Substitutions in a minibinder against PksB

The target is the polyketide biosynthesis zinc-dependent hydrolase PksB, from Gammaproteobacteria.

Target sequence: MQDKSTLSVKTFDVGPMLNIVYLIWDNTTKDAAIVDPAWDLTEVLNFTTQNGLKLRKILLTHSHHDHVNSIDTLLEKYDLPIYINKFEASFWKKKYDNLIITGSNDTFSLGKSSVSTIHTPGHTPGSCCYLFDKNLIAGDTLFVFGCGRCDLHGGNPEEMYNSLKNLKNNLDQNTIIMPGHNYSIKRQSTIGEEITGNPFFSFDNLKDFVQYRMHDHDKTRQEPYAPITHG

Starting binder sequence: SLRVQIERALANAKVFKVQDAIFERIDDNAKKFKRMSDEEFEKAYDKVREEVLKEKGAENDPEVVESVRFLSKLTKALRKKMR

The two are predicted to dock like this:
């Protein structure tokens, strides 16, 4: 058995679009990463300092403005690599000297712990999730009882269908889902809860999924998002 | 509730595109906007908003205009609270 550590995670609600910024850190080394740094990071940075955390990396789930708009502010104070999926780097085309390009299922270290990426296209071409232990930071791929829209620039509902099926089929049902936006009656869920309650997991074929995602969801959805009822 | 209103506004793709463009323009000039007084910021923000609405062809769509102006109020309030 390898010398193995664990990661902790903390959420921060930021900005006027209900974004959640995640700070994750290795419990042994206190090496930390910030996920989707956006809006006012004062509380994130205060927490980092107060808990002796050593900010080492920026991780991006995707490149929409509301997930990246505080990178430049961070880089004024810290020399940090920015982890981004290969297809999102091509999509975003933003020029930073410090991009670390990840593939579809790469693993990288944070201190003595590991983080895995899962390429989950649909919201954007290079959307990805970050998996560590039984935690999935899902960005705008999977919300609690919802899923990211696919009708914006770079969106693709067919890819989203496949991405969600892959998550459903390959993740432990106790995996905690940590979304990019606080849109639901719950802040977090599990894959098991999503399989039962998320309408986007209820389709057996692509055509019905695309119809729902692209046309029906906005007309019929619960606000805030809530599990579907089986009555 | 405020969460429901924000989500409803951003669910409209044209509102999202306009709002995204506003934030991008503010961010491209972040040092300038950060130094402004609250009054200066609100005026500059409103000017950017109206320019972007016009550029995106949304200035005569009352639902889009109303939603973008709602989100402007939230942005101004958050900046004021955080300063």
């Amino acid at each position: 058995m390898q010398d193995k550590s664990t990661l902790s995670v903390k959420t921060f609600d930021v900005g006027p679009m209900l974004n959640i910024v995640y700070l994750i850190w290795d419990n042994t080394t206190k090496d930390a990463a910030i996920v989707d740094p956006a809006w006012d990071l004062t509380e994130v940075l205060n927490f980092t300092t107060q808990n002796g955390l050593k900010l080492r990396k920026i991780l991006l789930t995707h490149s929409h403005h509301d997930h990246v708009n505080s990178i430049d502010t961070l880089l004024e104070k810290y020399d940090l690599p920015i982890y981004i999926n290969k297809f999102e780097a091509s999509f975003w085309k933003k020029k930073y000297d410090n991009l670390i390009i990840t593939g579809s299922n790469d693993t990288f270290s944070l201190g003595k712990s590991s983080v895995s990426t899962i390429h989950t296209p649909g919201h954007t071409p290079g959307s990805c999730c970050y998996l560590f232990d039984k935690n999935l930071i899902a960005g705008d791929t999977l919300f609690v009882f919802g899923c990211g829209r696919c009708d914006l620039h770079g969106g693709n509902p067919e890819e989203m269908y496949n991405s969600l099926k892959n998550l459903k089929n390959n993740l432990d049902q106790n995996t905690i889902i940590m979304p990019g936006h606080n849109y639901s009656i719950k802040r977090q869920s599990t894959i098991g809860e999503e399989i039962t309650g998320n309408p986007f997991f209820s389709f057996d074929n692509l055509k019905d999924f695309v119809q729902y995602r692209m046309h029906d969801h906005d007309k019929t959805r619960q606000e805030p998002y809530a599990p579907i009822t089986h009555g | 509730s405020l969460r429901v209103q924000i989500e409803r506004a951003l669910a409209n793709a044209k509102v999202f595109k306009v709002q995204d463009a506003i934030f991008e323009r503010i961010d491209d000039n972040a040092k300038k906007f950060k130094r402004m007084s609250d009054e200066e910021f609100e005026k500059a923000y409103d000017k950017v908003r109206e320019e972007v609405l016009k550029e995106k062809g949304a200035e005569n769509d009352p639902e889009v205009v109303e939603s973008v102006r709602f989100l402007s109020k939230l942005t101004k309030a958050l900046r004021k609270k955080m300063r």

Every structure and outcome here is a computed prediction, and none has been measured.

1. Glu24Asn is evaluated for its effect on binding, and the prediction is unfavorable. In the starting design, our first baseline, Glu24 on binder helix 2 only grazes target His65. Asparagine is shorter and uncharged, so reach or charge may matter here, but the variant cannot be placed reliably enough to check. Glu24 stays.

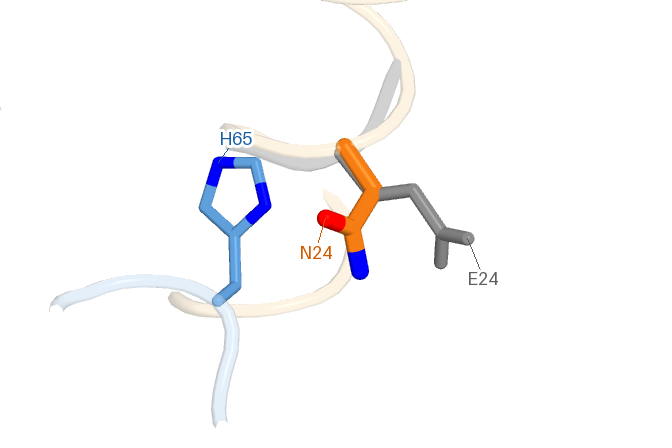
Glu24Asn is laid onto the earlier design's pose near target His65, with the old side chain gray, the new one orange and the target residue blue. Only one of the repeated predictions is pictured each time, with dashes for its possible hydrogen bonds; a bond that most other predictions lack is treated as absent in the text.

2. Leu71Lys is predicted to weaken binding greatly. Leu71, on binder helix 4, lightly brushes target Pro16, and with lysine there the binder finds no dependable position on the target. So faint a contact hardly explains the size of the loss, though a positive charge may be unwelcome beside this nonpolar ring. The baseline keeps leucine.

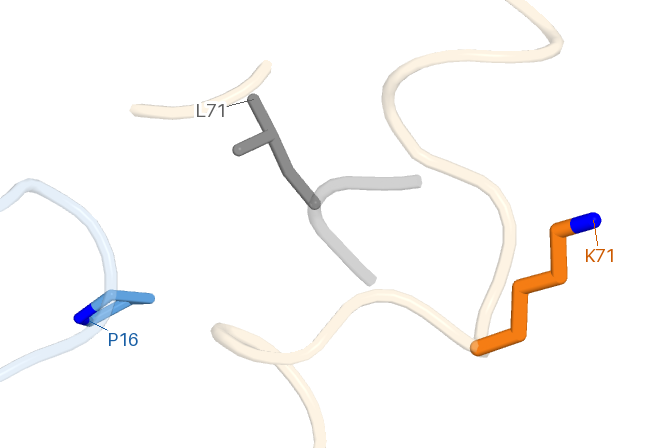
Leu71Lys is overlaid on the earlier design's pose beside target Pro16.

3. After Glu7Met, predicted binding is far better than that of the baseline. Glu7, on binder helix 1, lies against target Tyr183, forms a salt bridge with Arg221 and hydrogen-bonds to Tyr225, but it also sits near the like charge of target Glu223. Methionine gives up those polar side-chain bonds and nestles among target Tyr183, Glu223, Pro224 and Tyr225, with a backbone hydrogen bond to Arg221. A flexible nonpolar chain probably suits these rings while relieving the repulsion. This variant becomes the baseline.

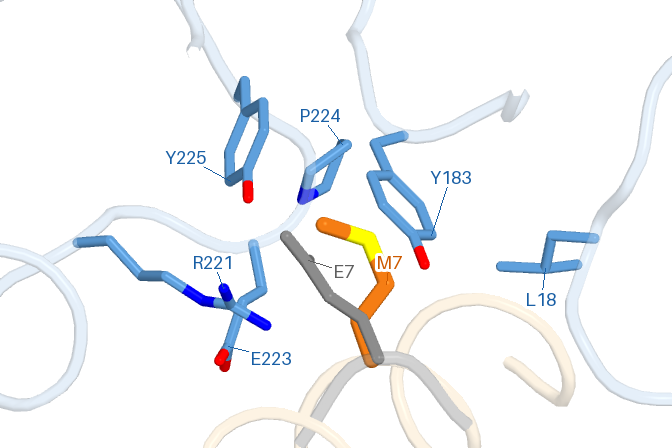
Glu7Met is shown with target Tyr183, Arg221, Glu223, Pro224 and Tyr225.

4. Here is what Ala11Arg does to the binder: it sharply lowers predicted affinity. Ala11, on binder helix 1, sits just within reach of target Arg149, Asp218, Arg221 and Glu223. The variant gives no trustworthy bound arrangement. Despite the nearby acidic residues, there may be too little room for arginine, or too much repulsion from the target's own arginines. Alanine is retained.

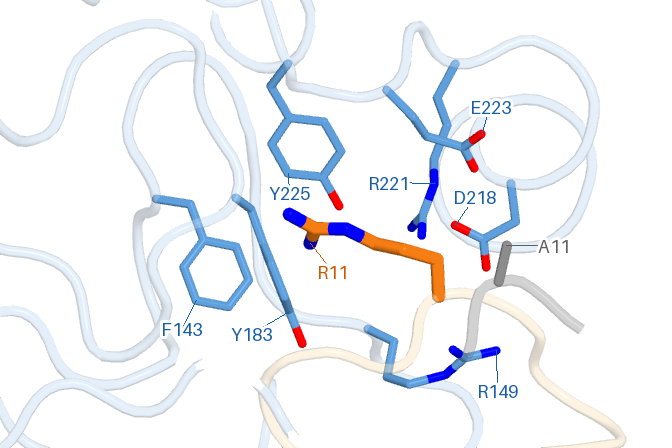
Ala11Arg is laid onto the earlier design's pose among target Arg149, Asp218, Arg221 and Glu223.

5. Arg3Ala is evaluated next, and this variant is expected to bind about as strongly as the baseline. Arg3, on binder helix 1, rests against target Leu18, Asn182 and Pro224, and hydrogen-bonds to Asn182 and the Ser184 backbone. Alanine keeps only the Leu18 contact. The lost bonds apparently add little, perhaps because water serves those polar groups equally well. The substitution is not carried forward.

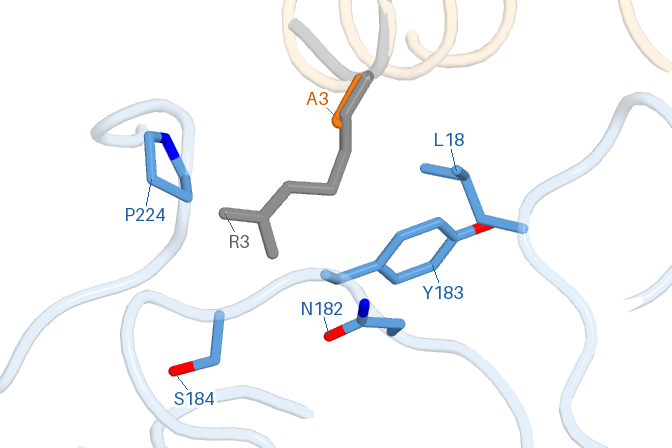
Arg3Ala is shown with target Leu18, Asn182, Ser184 and Pro224.

6. Phe16Trp is assessed for its effect on binding, and the computed verdict is favorable. Phe16, on binder helix 2, contacts target Met17, Arg149 and Leu152. Tryptophan keeps these partners and also reaches target Asp66, while binder Gln19 comes to rest on target Met17. The larger ring plausibly fills this part of the interface more completely. Trp16 joins Met7 in the baseline.

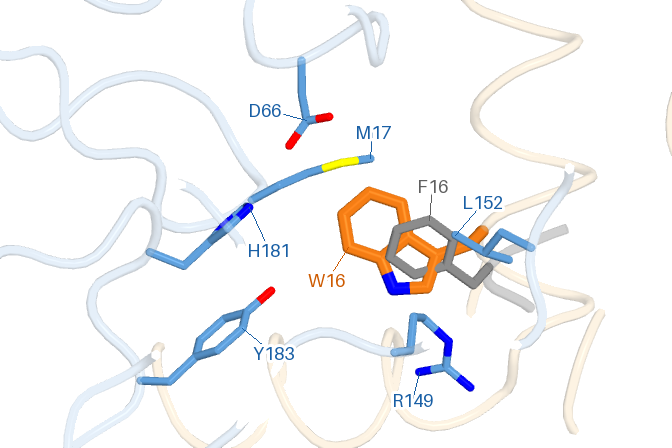
Phe16Trp is shown with target Met17, Asp66, Arg149 and Leu152.

7. Ile6Gly severely weakens modelled binding. Ile6, on binder helix 1, covers target Met17 and Leu18, whereas glycine makes no lasting contact. Elsewhere, binder Trp16 shifts from target Arg149 to His64, binder Leu10 loses its backbone hydrogen bond to Arg149, and binder Arg3 no longer packs against target Asn182. Removing the side chain likely uncovers a hydrophobic patch, and glycine may also loosen the helix. Ile6 stays.

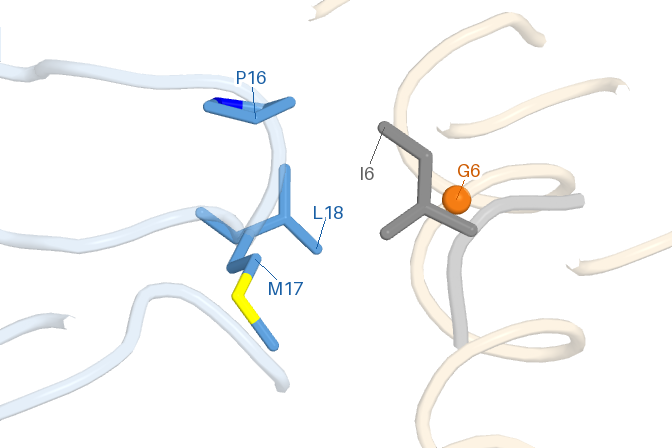
Ile6Gly is shown with target Pro16, Met17 and Leu18.

8. With Asn12Met, predicted binding is on par with that of the baseline. This position lies in a binder loop, and both side chains only skim target Arg149, so methionine seems to find no surface to bury itself against. Binder Leu10 loses its backbone hydrogen bond to Arg149 at no evident cost. The baseline keeps Asn12.

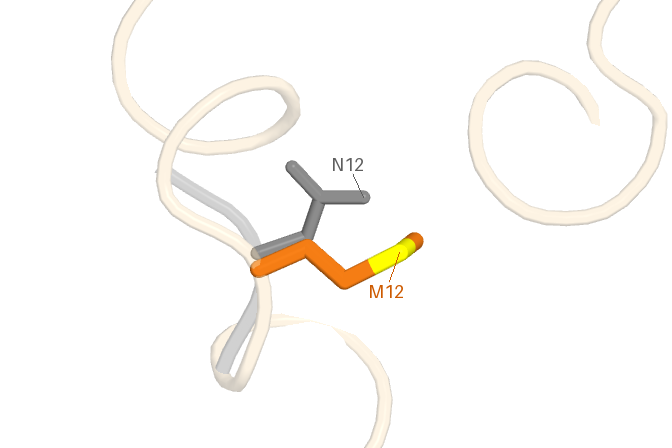
Asn12Met is shown with no target residue close enough to be drawn.

9. As for Ile6Val, it keeps predicted affinity essentially unchanged. Valine touches target Met17 and Leu18 just as isoleucine does, and binder Asp27 gains packing against target His65. Set beside the glycine variant, this suggests that position 6 needs a hydrophobic side chain but can spare one carbon. Isoleucine remains in the baseline.

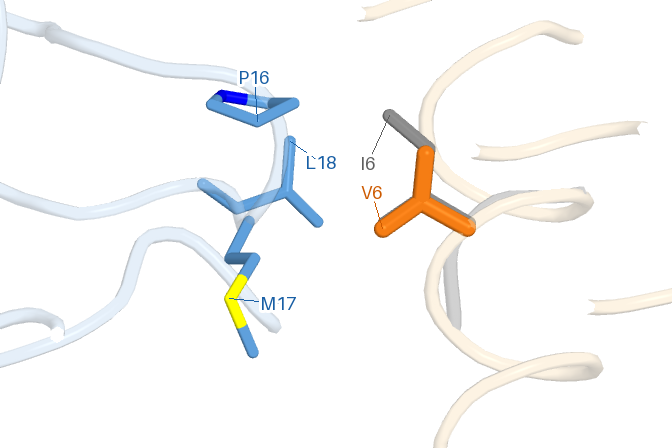
Ile6Val is shown with target Pro16, Met17 and Leu18.

10. Leu71Gln gives a variant that is computed to bind about as strongly as the baseline. Glutamine replaces leucine's glancing contact with a hydrogen bond to the backbone of target Pro16, for no net gain. Since a neutral polar residue is tolerated, the trouble with lysine more likely lies in its charge than in the loss of leucine. Leu71 is kept.

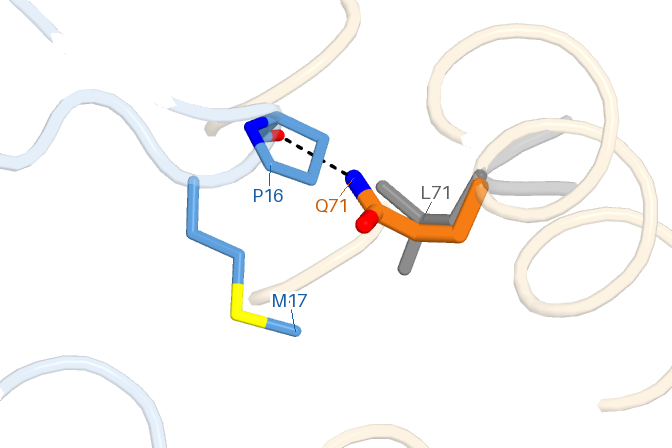
Leu71Gln is shown with target Pro16 and Met17.

11. Lys17Arg is evaluated for its effect on binding, and the prediction is neutral. Lys17, on binder helix 2, leans on target Leu152, while arginine instead hydrogen-bonds to the backbone of target Asp151. Binder Trp16 loses touch with target Asp66, and binder Asp27 trades its hydrogen bond to target His65 for packing. The charge is conserved, and these exchanges appear to cancel. Lysine stays.

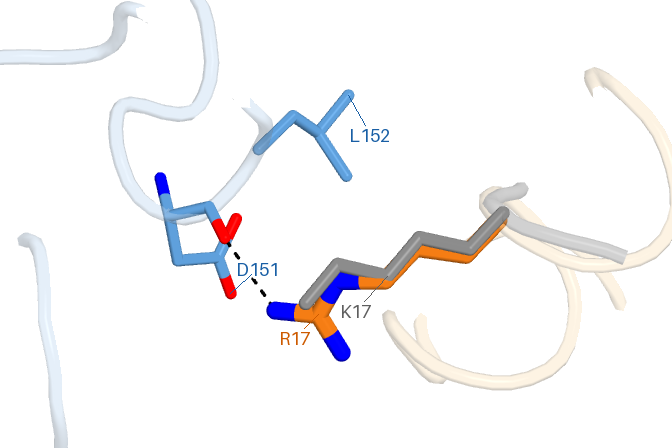
Lys17Arg is shown with target Asp151 and Leu152.

12. Met7Gln is predicted to weaken binding. Glutamine keeps the contacts with target Tyr183 and Glu223 and the backbone hydrogen bond to Arg221, and it adds a bond to the Tyr183 backbone. However, it loses methionine's packing against target Pro224 and Tyr225, and binder Arg3 loses its hydrogen bond to target Asn182. Because uncharged glutamine also falls short, methionine's advantage over glutamate probably involves nonpolar packing as well as charge removal. Met7 is retained.

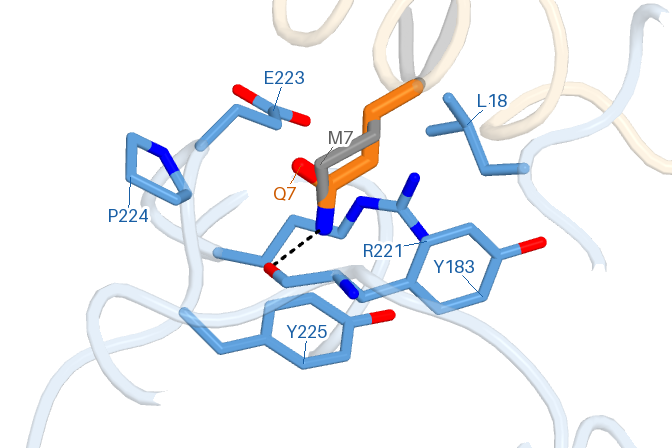
Met7Gln is shown with target Tyr183, Arg221, Glu223, Pro224 and Tyr225.

13. After Leu10Trp, modelled binding is worse than that of the baseline. Leu10, on binder helix 1, sits against target Met17 and makes a backbone hydrogen bond to Arg149. Tryptophan preserves both and adds a bond to the backbone of target Pro16. Yet binder Trp16 leaves target Asp66 and Arg149 for His64, and binder Lys17 loses target Leu152. The bulky ring may crowd its neighbors on helix 2 at a cost the new bond cannot repay. Leu10 stays.

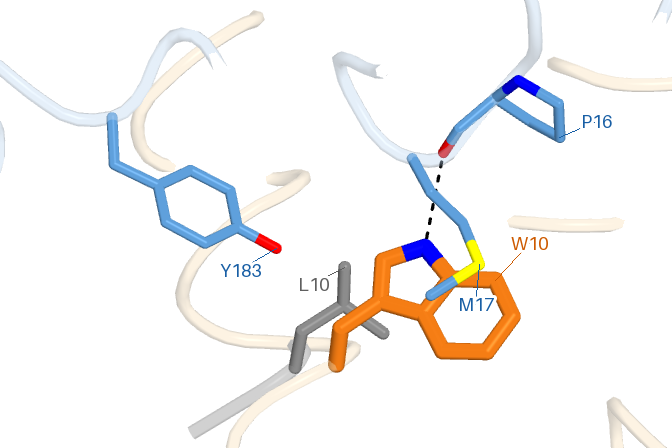
Leu10Trp is shown with target Pro16, Met17 and Tyr183.

14. Here is the effect of Thr75Leu: it lowers predicted affinity by a wide margin. Thr75, on binder helix 4, makes only marginal contact with target Pro16, and the variant has no well-defined bound position. The contacts do not explain the loss, although a larger side chain might not fit between the helix and the target loop. The baseline keeps threonine.

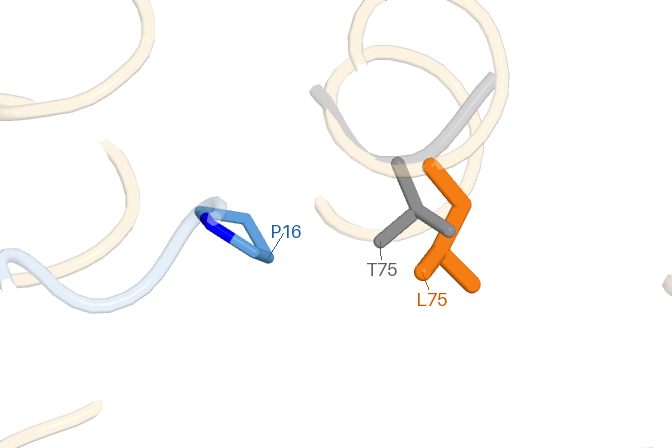
Thr75Leu is overlaid on the earlier design's pose beside target Pro16.

15. Phe23Asn is evaluated, and this variant is predicted to bind more strongly than the baseline. Phe23, on binder helix 2, contacts target Met17, Trp39 and His65, of which asparagine keeps only Trp39. Binder Glu24 and Asp27 now settle against target His65. Meanwhile, binder Trp16 moves from target Asp66 and Arg149 to His64, and binder Gln19 loses target Met17. A smaller polar residue may let helix 2 sit better against the histidines, though Trp16 also reaches His64 in poorer variants, so that shift alone is an unlikely cause. Asn23 is carried forward.

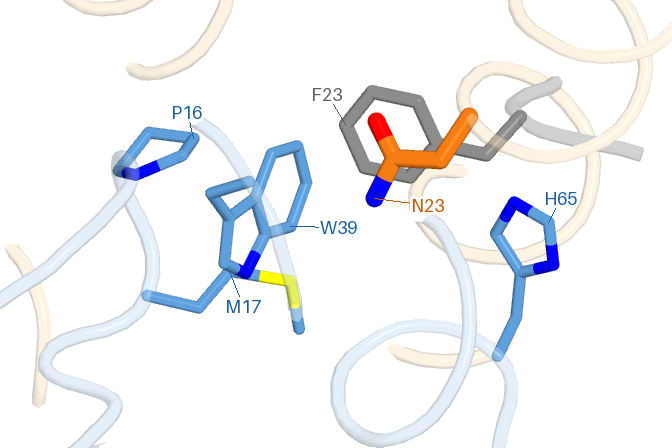
Phe23Asn is shown with target Pro16, Met17, Trp39 and His65.

The best design overall is Glu7Met+Phe16Trp+Phe23Asn, which is predicted to bind far better than the starting design and has a confidently modelled interface.

Final binder sequence: SLRVQIMRALANAKVWKVQDAINERIDDNAKKFKRMSDEEFEKAYDKVREEVLKEKGAENDPEVVESVRFLSKLTKALRKKMR

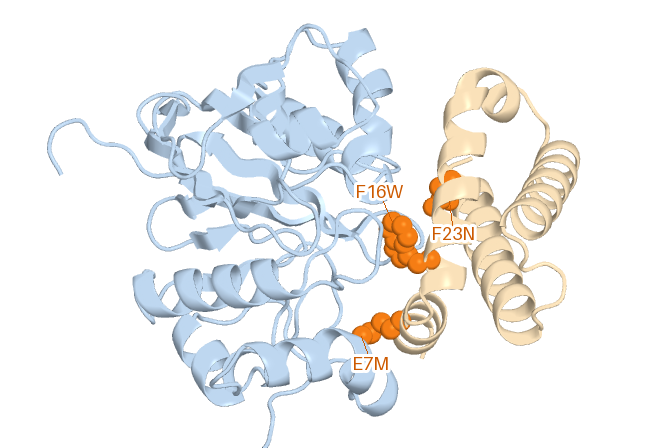
The whole final complex is shown with the target pale blue, the binder pale orange and the side chains changed by Glu7Met+Phe16Trp+Phe23Asn as orange spheres.

Against PksB, the predictions favor a binder whose helix 1 presents nonpolar side chains of the right size. Position 7 does best with methionine, rather than glutamate or glutamine, against target Tyr183, Pro224 and Tyr225. Isoleucine or valine at position 6 and leucine at position 10 suit the patch formed by target Met17 and Leu18, and alanine suits position 11. The hydrogen bonds of binder Arg3 appear dispensable.

On helix 2, the predictions favor tryptophan at position 16, against target Met17, His64 and Leu152, and asparagine over phenylalanine at position 23, beside target Trp39. Glutamate is preferred to asparagine at position 24, next to target His65. Binder Val4 and Arg8 also meet target Glu223, binder Asp27 bonds to target His65 and Asn69, binder Leu78 covers target Gly15 and Pro16, and binder Met82 touches target Asp40, although no variant tests these positions.

The predictions argue most strongly against glycine at position 6, arginine at 11, lysine at 71 and leucine at 75, and also against tryptophan at 10. Positions that scarcely touch the target can still be sensitive to added bulk or charge, and an extra hydrogen bond is not by itself a reason to expect tighter binding.